Our target was a DUF5615 domain-containing protein from Lewinellaceae. The site spanned helices and neighbouring loops, with a small hydrophobic patch bordered by positively charged side chains.

Here is the target sequence: MKFLVDTQLPFKLAVALRRMGFEASHTTDYKNGHLLDDEKIREIAIENQQVIITKDADFFNAYILFGAPPKVLYLTFGNISNKALLTYFQDHFEAIYDLFDADSEIIELSRAGYADRTLST

And here is the starting binder, a nanobody: QVQLVESGGGLVQAGGSLRLSCVVSGSTLSGNDMGWYRQAPGKQRELVAAIDTDDDIYYVDSVKGRFTISKDNAKKTVYLQMNSLKPEDTADYFCNLKSDDDPDISVWGQGTQVTVSS

This is the structural model for those sequences.
């Protein structure tokens, strides 16, 4: 299972996930990746079978309209330091990974922990 | 304007060594994530090694124990020491600078070719 970290999230998050043993990339791994819009990021994630990690509600809204793929990890912390962000991932990401592996499609991660937001069909 | 210039690539026999350099102008190294990427023909660019703003270091598994990333803040230079080179290390190597504070800042060098003959 592969992950794509959105441009608005720090590069060090993608590096931290790699250090934890997960396959993760950042949009800036691409030449001009910082210029990609949300539609292009979704296209890349679909093509590469990646779960998008984002704080941008547009990816949540696209899931509501079009479903998975792509699967989405949606962050709703508000303003958060990089150190605190990494701590939440260290504490919760293995459990979140297991939910995606068990066919969950969208997970919210917040200061309260994580919640499965997958729509029932 | 921030510019990156790589050097030190070349042709080397398997088991040999090369040292890549990336000189940064128009910025400091501190406050920025620095990375070495590589791209073989027909493949996607991949992260090889990184040193972040906290000096934490990452290596891709295929180069652990063989490659060493380092930096010299005074010279504004990032290095990749590549030892025990293998033919599968053949690629264009690119230096990258990303601002920790500004997601719109991601800068690439022109690349330097590394060719490892068997």
């Amino acid at each position: 299972m592969k992950f794509l970290v959105d441009t608005q999230l720090p590069f060090k998050l993608a590096v931290a996930l790699r250090r934890m043993g997960f396959e993760a990339s950042h949009t800036t791994d691409y030449k001009n990746g910082h210029l990609l819009d949300d539609e292009k990021i979704r296209e890349i994630a679909i093509e590469n079978q990646q779960v998008i990690i984002t704080k941008d509600a547009d990816f949540f809204n696209a899931y509501i309209l079009f479903g998975a793929p792509p699967k989405v990890l949606y962050l709703t912390f508000g303003n958060i330091s990089n150190k605190a962000l990494l701590t939440y991932f260290q504490d919760h990401f293995e459990a979140i990974y297991d939910l995606f592996d068990a066919d969950s499609e969208i997970i919210e991660l917040s200061r309260a922990g994580y919640a499965d937001r997958t729509l029932s069909t | 304007q921030v510019q990156l210039v790589e050097s030190g690539g070349g042709l080397v026999q398997a088991g040999g060594s090369l040292r890549l350099s990336c000189v940064v102008s128009g910025s400091t190294l501190s406050g920025n994530d620095m990375g070495w990427y590589r791209q073989a023909p027909g493949k996607q660019r991949e992260l090889v090694a990184a040193i972040d703003t906290d000096d934490d270091i990452y290596y891709v598994d295929s180069v652990k124990g063989r490659f060493t990333i380092s930096k010299d803040n005074a010279k504004k230079t990032v290095y990749l020491q590549m030892n025990s080179l293998k033919p599968e290390d053949t690629a264009d190597y690119f230096c990258n600078l990303k601002s920790d504070d500004d997601p719109d800042i991601s800068v690439w060098g022109q690349g330097t070719q590394v060719t490892v003959s068997s």

Numbering runs sequentially along each chain, without an antibody scheme. Every structure, and every verdict on whether a mutation helped, hurt or left binding alone, was computed rather than measured.

At the outset, the nanobody's CDR2 lay against target F11, K12, V15, R18 and R19. CDR3 reached target T7, Q8, F11, T28 and N82, while the framework met target D29 through K31. Each variant was built on the best design so far, which I'll call the baseline.

We began with D52S plus D100E versus the starting baseline: stronger predicted binding. In CDR2, S52 still rested against target K12. In CDR3, E100 kept the hydrogen bond to target N82 and added a salt bridge to K12. Glutamate's longer reach may have helped, though the serine could also have contributed. Both were carried forward.

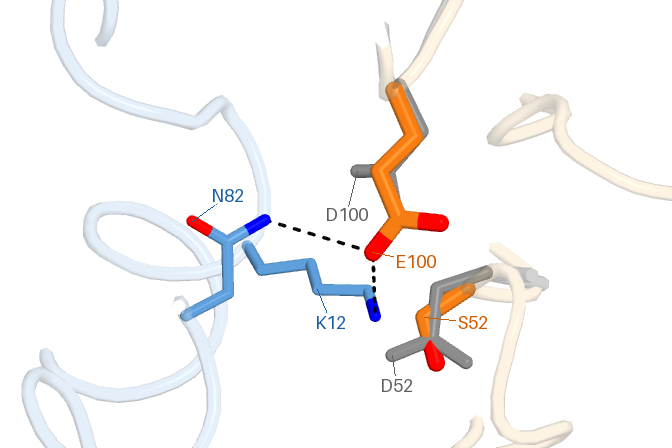
D100E and D52S near target K12 and N82, with old side chains gray, new ones orange and target residues blue. Here and below, any dashes link polar atoms that lie close in one sampled model; the text counts only contacts that most of the models share.

For the T53Y and S106T variant, predicted affinity relative to the baseline stayed about level. Y53 leaned on target K12 where threonine had hydrogen-bonded, and T106 preserved the contacts with target T28 and H34. Binder E100 lost its salt bridge while binder D56 gained one to target R19, perhaps an even trade. Neither mutation was kept.

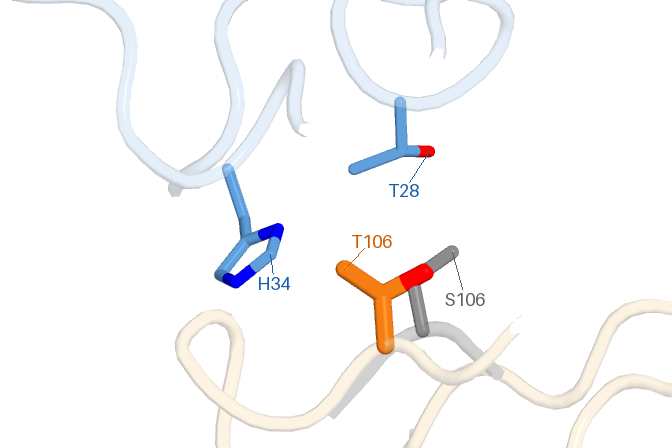
S106T beside target T28 and H34.

The bottom line on S52Y, K98W and P103H: far poorer predicted binding. The old residues had touched target K12, F11 and T28, and T7 and Q8, respectively. Three bulky rings may have crowded the interface, but no reliable pose emerged to show it, and the baseline stood.

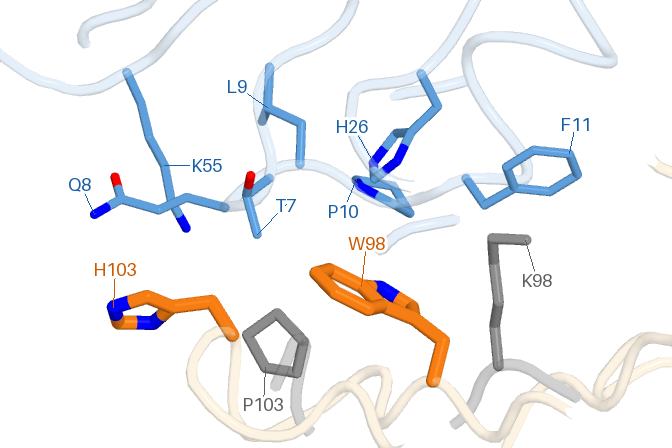
K98W and P103H, with target T7 through F11 and H26.

For the D54L, K98R and D104G variant, computed affinity declined sharply, and it was dropped. Leucine could not replace D54's salt bridge to target K12, and arginine put a broader group where K98 had met target F11 and T28. D104 had only grazed target H34. With the complex uncertain, the cause remained open.

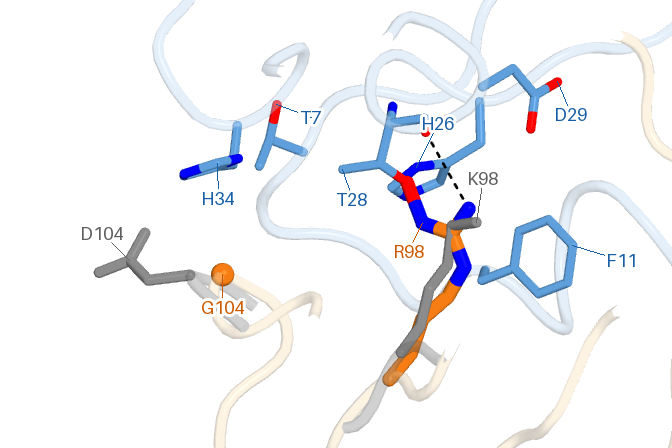
K98R and D104G, with target F11, T28, D29 and H34.

With A50Y and P103N, the nanobody likely ranked alongside the baseline in predicted binding. Y50 extended alanine's contact with target F11 to V15, while N103 merely brushed the loop where proline had rested. Binder D56 gained a salt bridge to target R19, but binder T53 and D54 lost their bonds to target K12. Gains and losses seemed to cancel, so the baseline stayed.

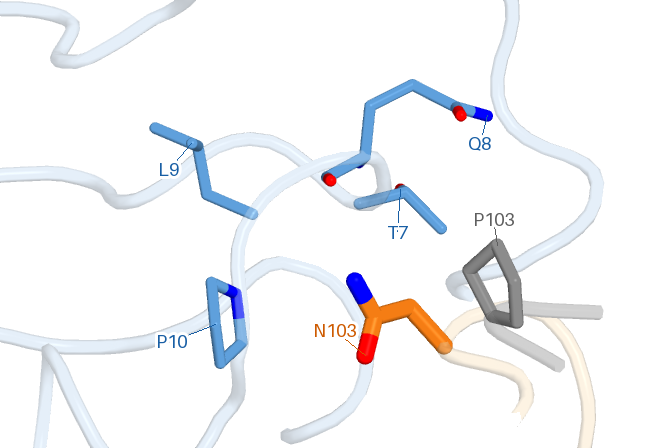
P103N beside target T7 through P10.

Next, Y58I versus the baseline: stronger modelled binding. This CDR2 tyrosine had lain against target V15 and R18, and isoleucine touched R19 as well. Binder S52 now reached V15 and binder D56 paired with R19, although binder L47 left target F11. The smaller hydrophobic side chain plausibly let CDR2 settle closer to the helix. Y58I joined the baseline.

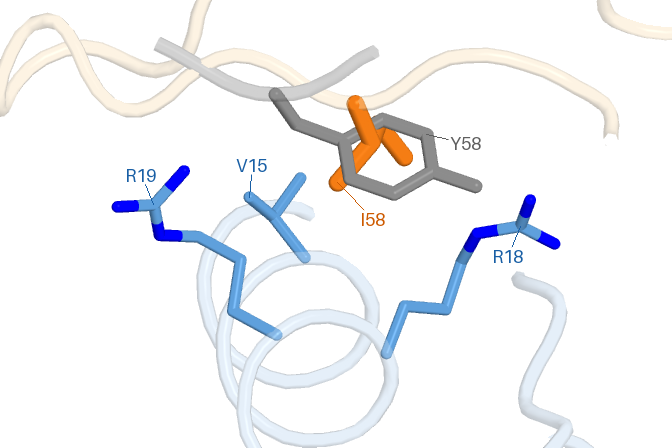
Y58I with target V15, R18 and R19.

For the D33G, I57T and E100D variant, predicted affinity rose relative to the baseline. D100 gave up glutamate's salt bridge and its bond to target N82, tucking against target P10 and hydrogen-bonding to the backbone of F11 and K12. Aspartate often suits the exposed amides at the start of a helix.

In CDR1, G33 almost withdrew from target F11, while binder T57 kept the backbone bond to target R19. Binder K98 gained hydrogen bonds to target T28 and a salt bridge to D29, though binder W108 lost a bond to target K31. The starting design also had D100, so its new role probably depended on other changes. All three mutations were kept.

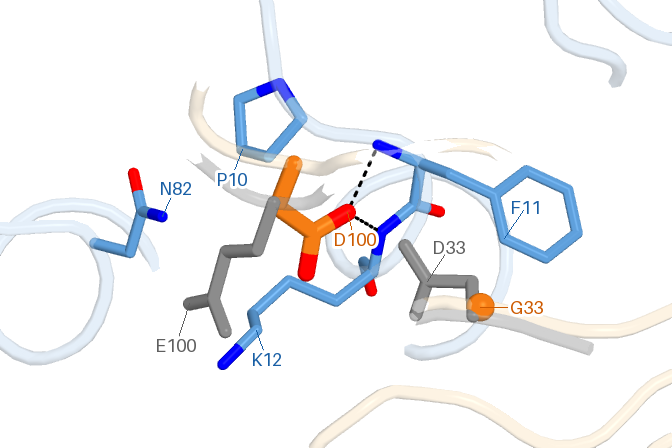
E100D and D33G, with target P10, F11, K12 and N82.

The bottom line on D56E, D100E and S106Q: much poorer computed binding. Each lengthened a side chain already in contact, at target R19, P10 through K12, and T28 and H34, respectively. Extra length may have spoiled the fit, but the binder could not be placed dependably. None was retained.

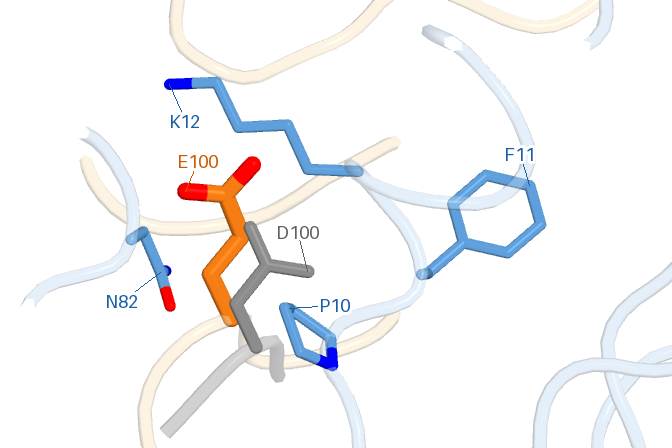
D100E with target P10, F11, K12 and N82.

For the S52F variant, predicted affinity declined steeply. Phenylalanine added target F11 to serine's contacts with K12 and V15. But look at its binder neighbours: A50 lost F11, T53 lost its hydrogen bond to K12, and D56 no longer lay against target R19. The ring seemed to wedge CDR2 out of position, and serine stayed.

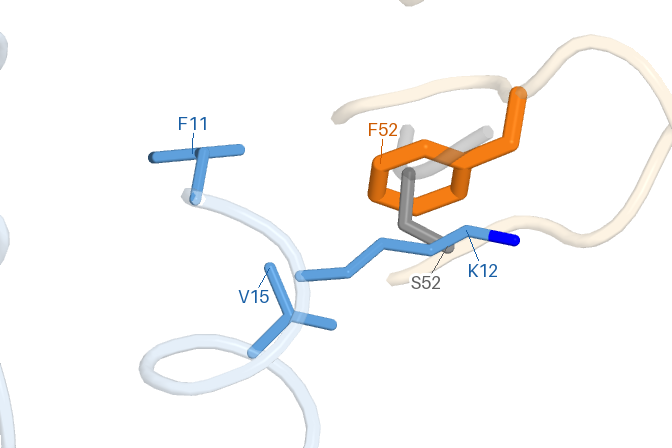
S52F with target F11, K12 and V15.

With D56E, K98W and D100E, the nanobody likely ranked far below the baseline in predicted binding, and the variant was discarded. Its pose was unresolved. Tryptophan could not supply K98's salt bridge to target D29, a plausible cost, although the longer acids might also have disturbed contacts with target R19, F11 and K12.

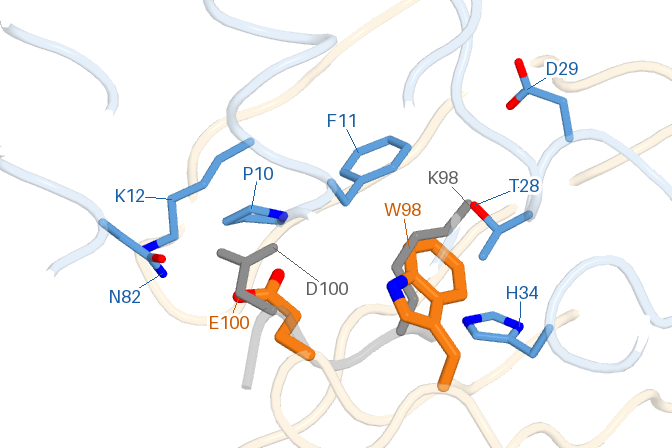
K98W and D100E, with target P10 through K12, T28 and D29.

Then came D100N, P103L and S106N versus the baseline: far weaker predicted binding. N100 removed the charge facing the target's F11 and K12 backbone, L103 replaced the rigid proline at target T7 and Q8, and N106 enlarged the serine beside target T28 and H34. No trustworthy complex distinguished these possible costs, and none of the mutations was kept.

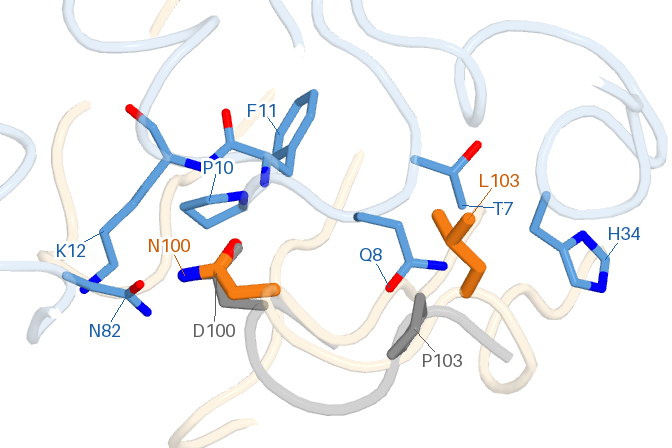
D100N and P103L laid onto the earlier design's pose, with target T7, Q8 and P10 through K12.

For the Y59F variant, expected affinity relative to the baseline stayed roughly level. This CDR2 position kept its backbone hydrogen bond with target R18, suggesting that the tyrosine hydroxyl mattered little. The baseline retained Y59.

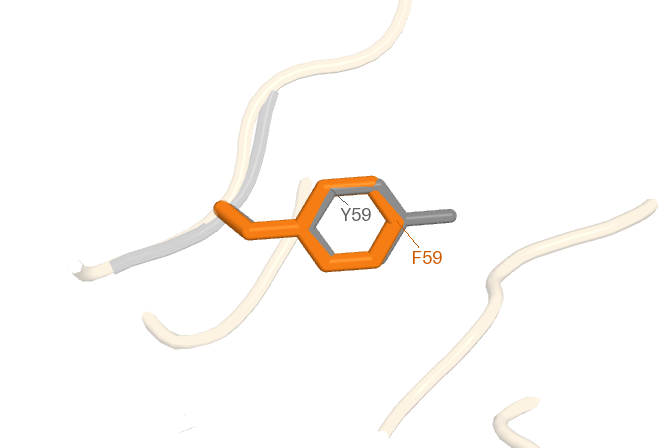
Y59F, with no target residue close enough to be drawn.

The bottom line on A50S with T57I: far poorer modelled binding, so both were dropped. Serine put a polar group where alanine had touched target F11. Isoleucine had made the backbone bond to target R19 in earlier designs, just as threonine did, but its surroundings had since changed. Without a credible pose, either mutation could have been responsible.

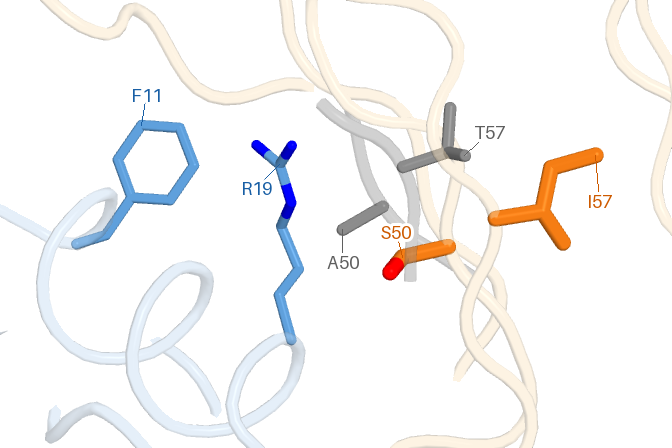
A50S and T57I, with target F11 and R19.

For the D56E, N96D and S106L variant, computed affinity declined greatly. Yet E56 kept the salt bridge to target R19, position 96 still only skimmed target T28, and L106 added target N32 to its contacts with T28 and H34. Binder K98 lost its packing against T28, but the contacts hardly explained so large a fall. The baseline stood.

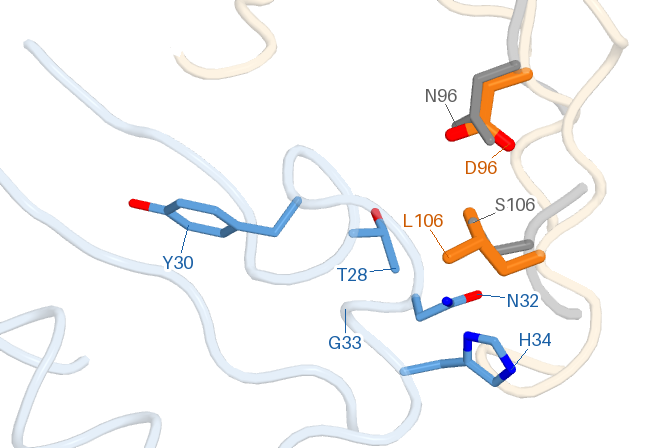
S106L and N96D, with target T28, Y30, N32 and H34.

With D100F, the nanobody likely ranked far below the baseline in expected binding. No convincing pose was found. Phenylalanine's bulky side chain could not accept the hydrogen bonds that aspartate took from the target's F11 and K12 backbone, a reasonable explanation for the loss. D100 remained.

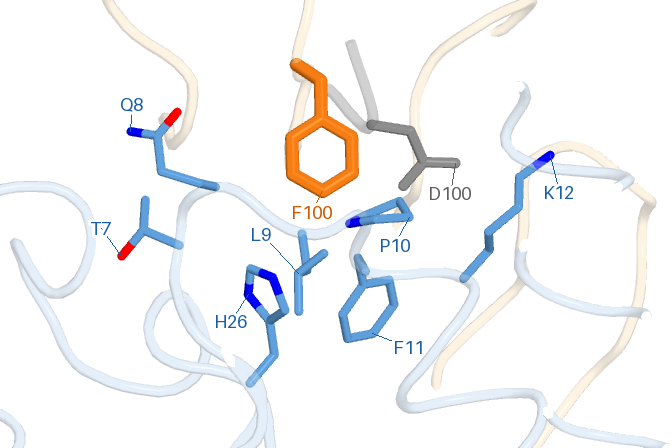
D100F laid onto the earlier design's pose, with target T7 through K12 and H26.

G33F plus D104T versus the baseline: much weaker predicted binding. Where glycine had scarcely met target F11, F33 pressed on F11, K12 and V15, and binder A50 and S52 lost their contacts with those same residues. T104 gave up a faint contact with target H34. The ring may have displaced CDR2, though it was not tested alone. Neither mutation was adopted.

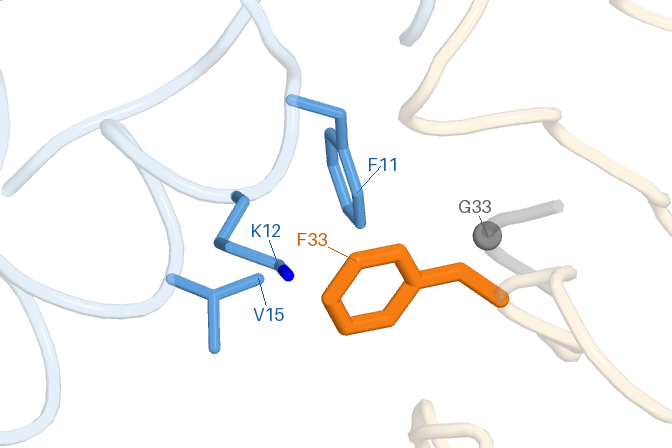
G33F with target F11, K12 and V15.

The best design was therefore the seventh variant, which differed from the start by D33G, D52S, I57T and Y58I, with position 100 back at aspartate. It was predicted to bind far better than the starting nanobody, through a confidently modelled interface.

Here is its sequence: QVQLVESGGGLVQAGGSLRLSCVVSGSTLSGNGMGWYRQAPGKQRELVAAISTDDDTIYVDSVKGRFTISKDNAKKTVYLQMNSLKPEDTADYFCNLKSDDDPDISVWGQGTQVTVSS

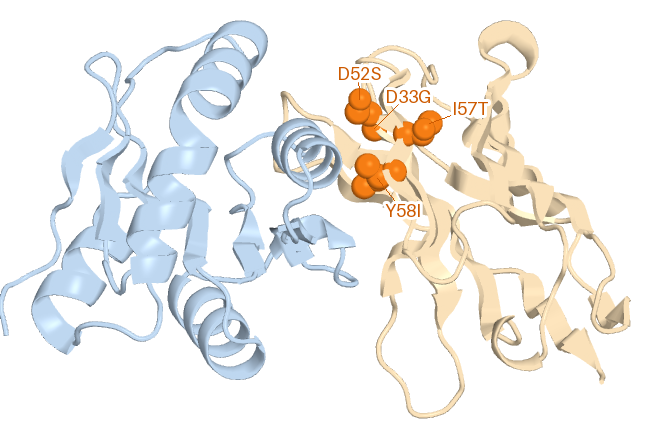
The whole final complex, with the target pale blue, the binder pale orange and side chains that differ from the start as orange spheres.

So what did this target want? In CDR2, the predictions favored acidic D54 and D56 opposite target K12 and R19, a hydrogen bond from T53 to K12, and compact, hydrophobic I58 against target V15, R18 and R19. Binder positions 57 and 59 contributed backbone bonds, while position 50 accepted alanine or tyrosine over target F11. In CDR3, they favored short, acidic D100 at the target's F11 and K12 backbone, K98 reaching target T28 and D29, and a small hydroxyl-bearing residue at 106. Framework Y37 and W108 supported these at target D29 and K31.

The predictions argued most directly against bulky rings at binder positions 52 and 100. More tentatively, since those mutations came in groups, they disfavored a ring at 33 or replacing K98. Around target F11, they rewarded side chains that left their neighbours room to make contact.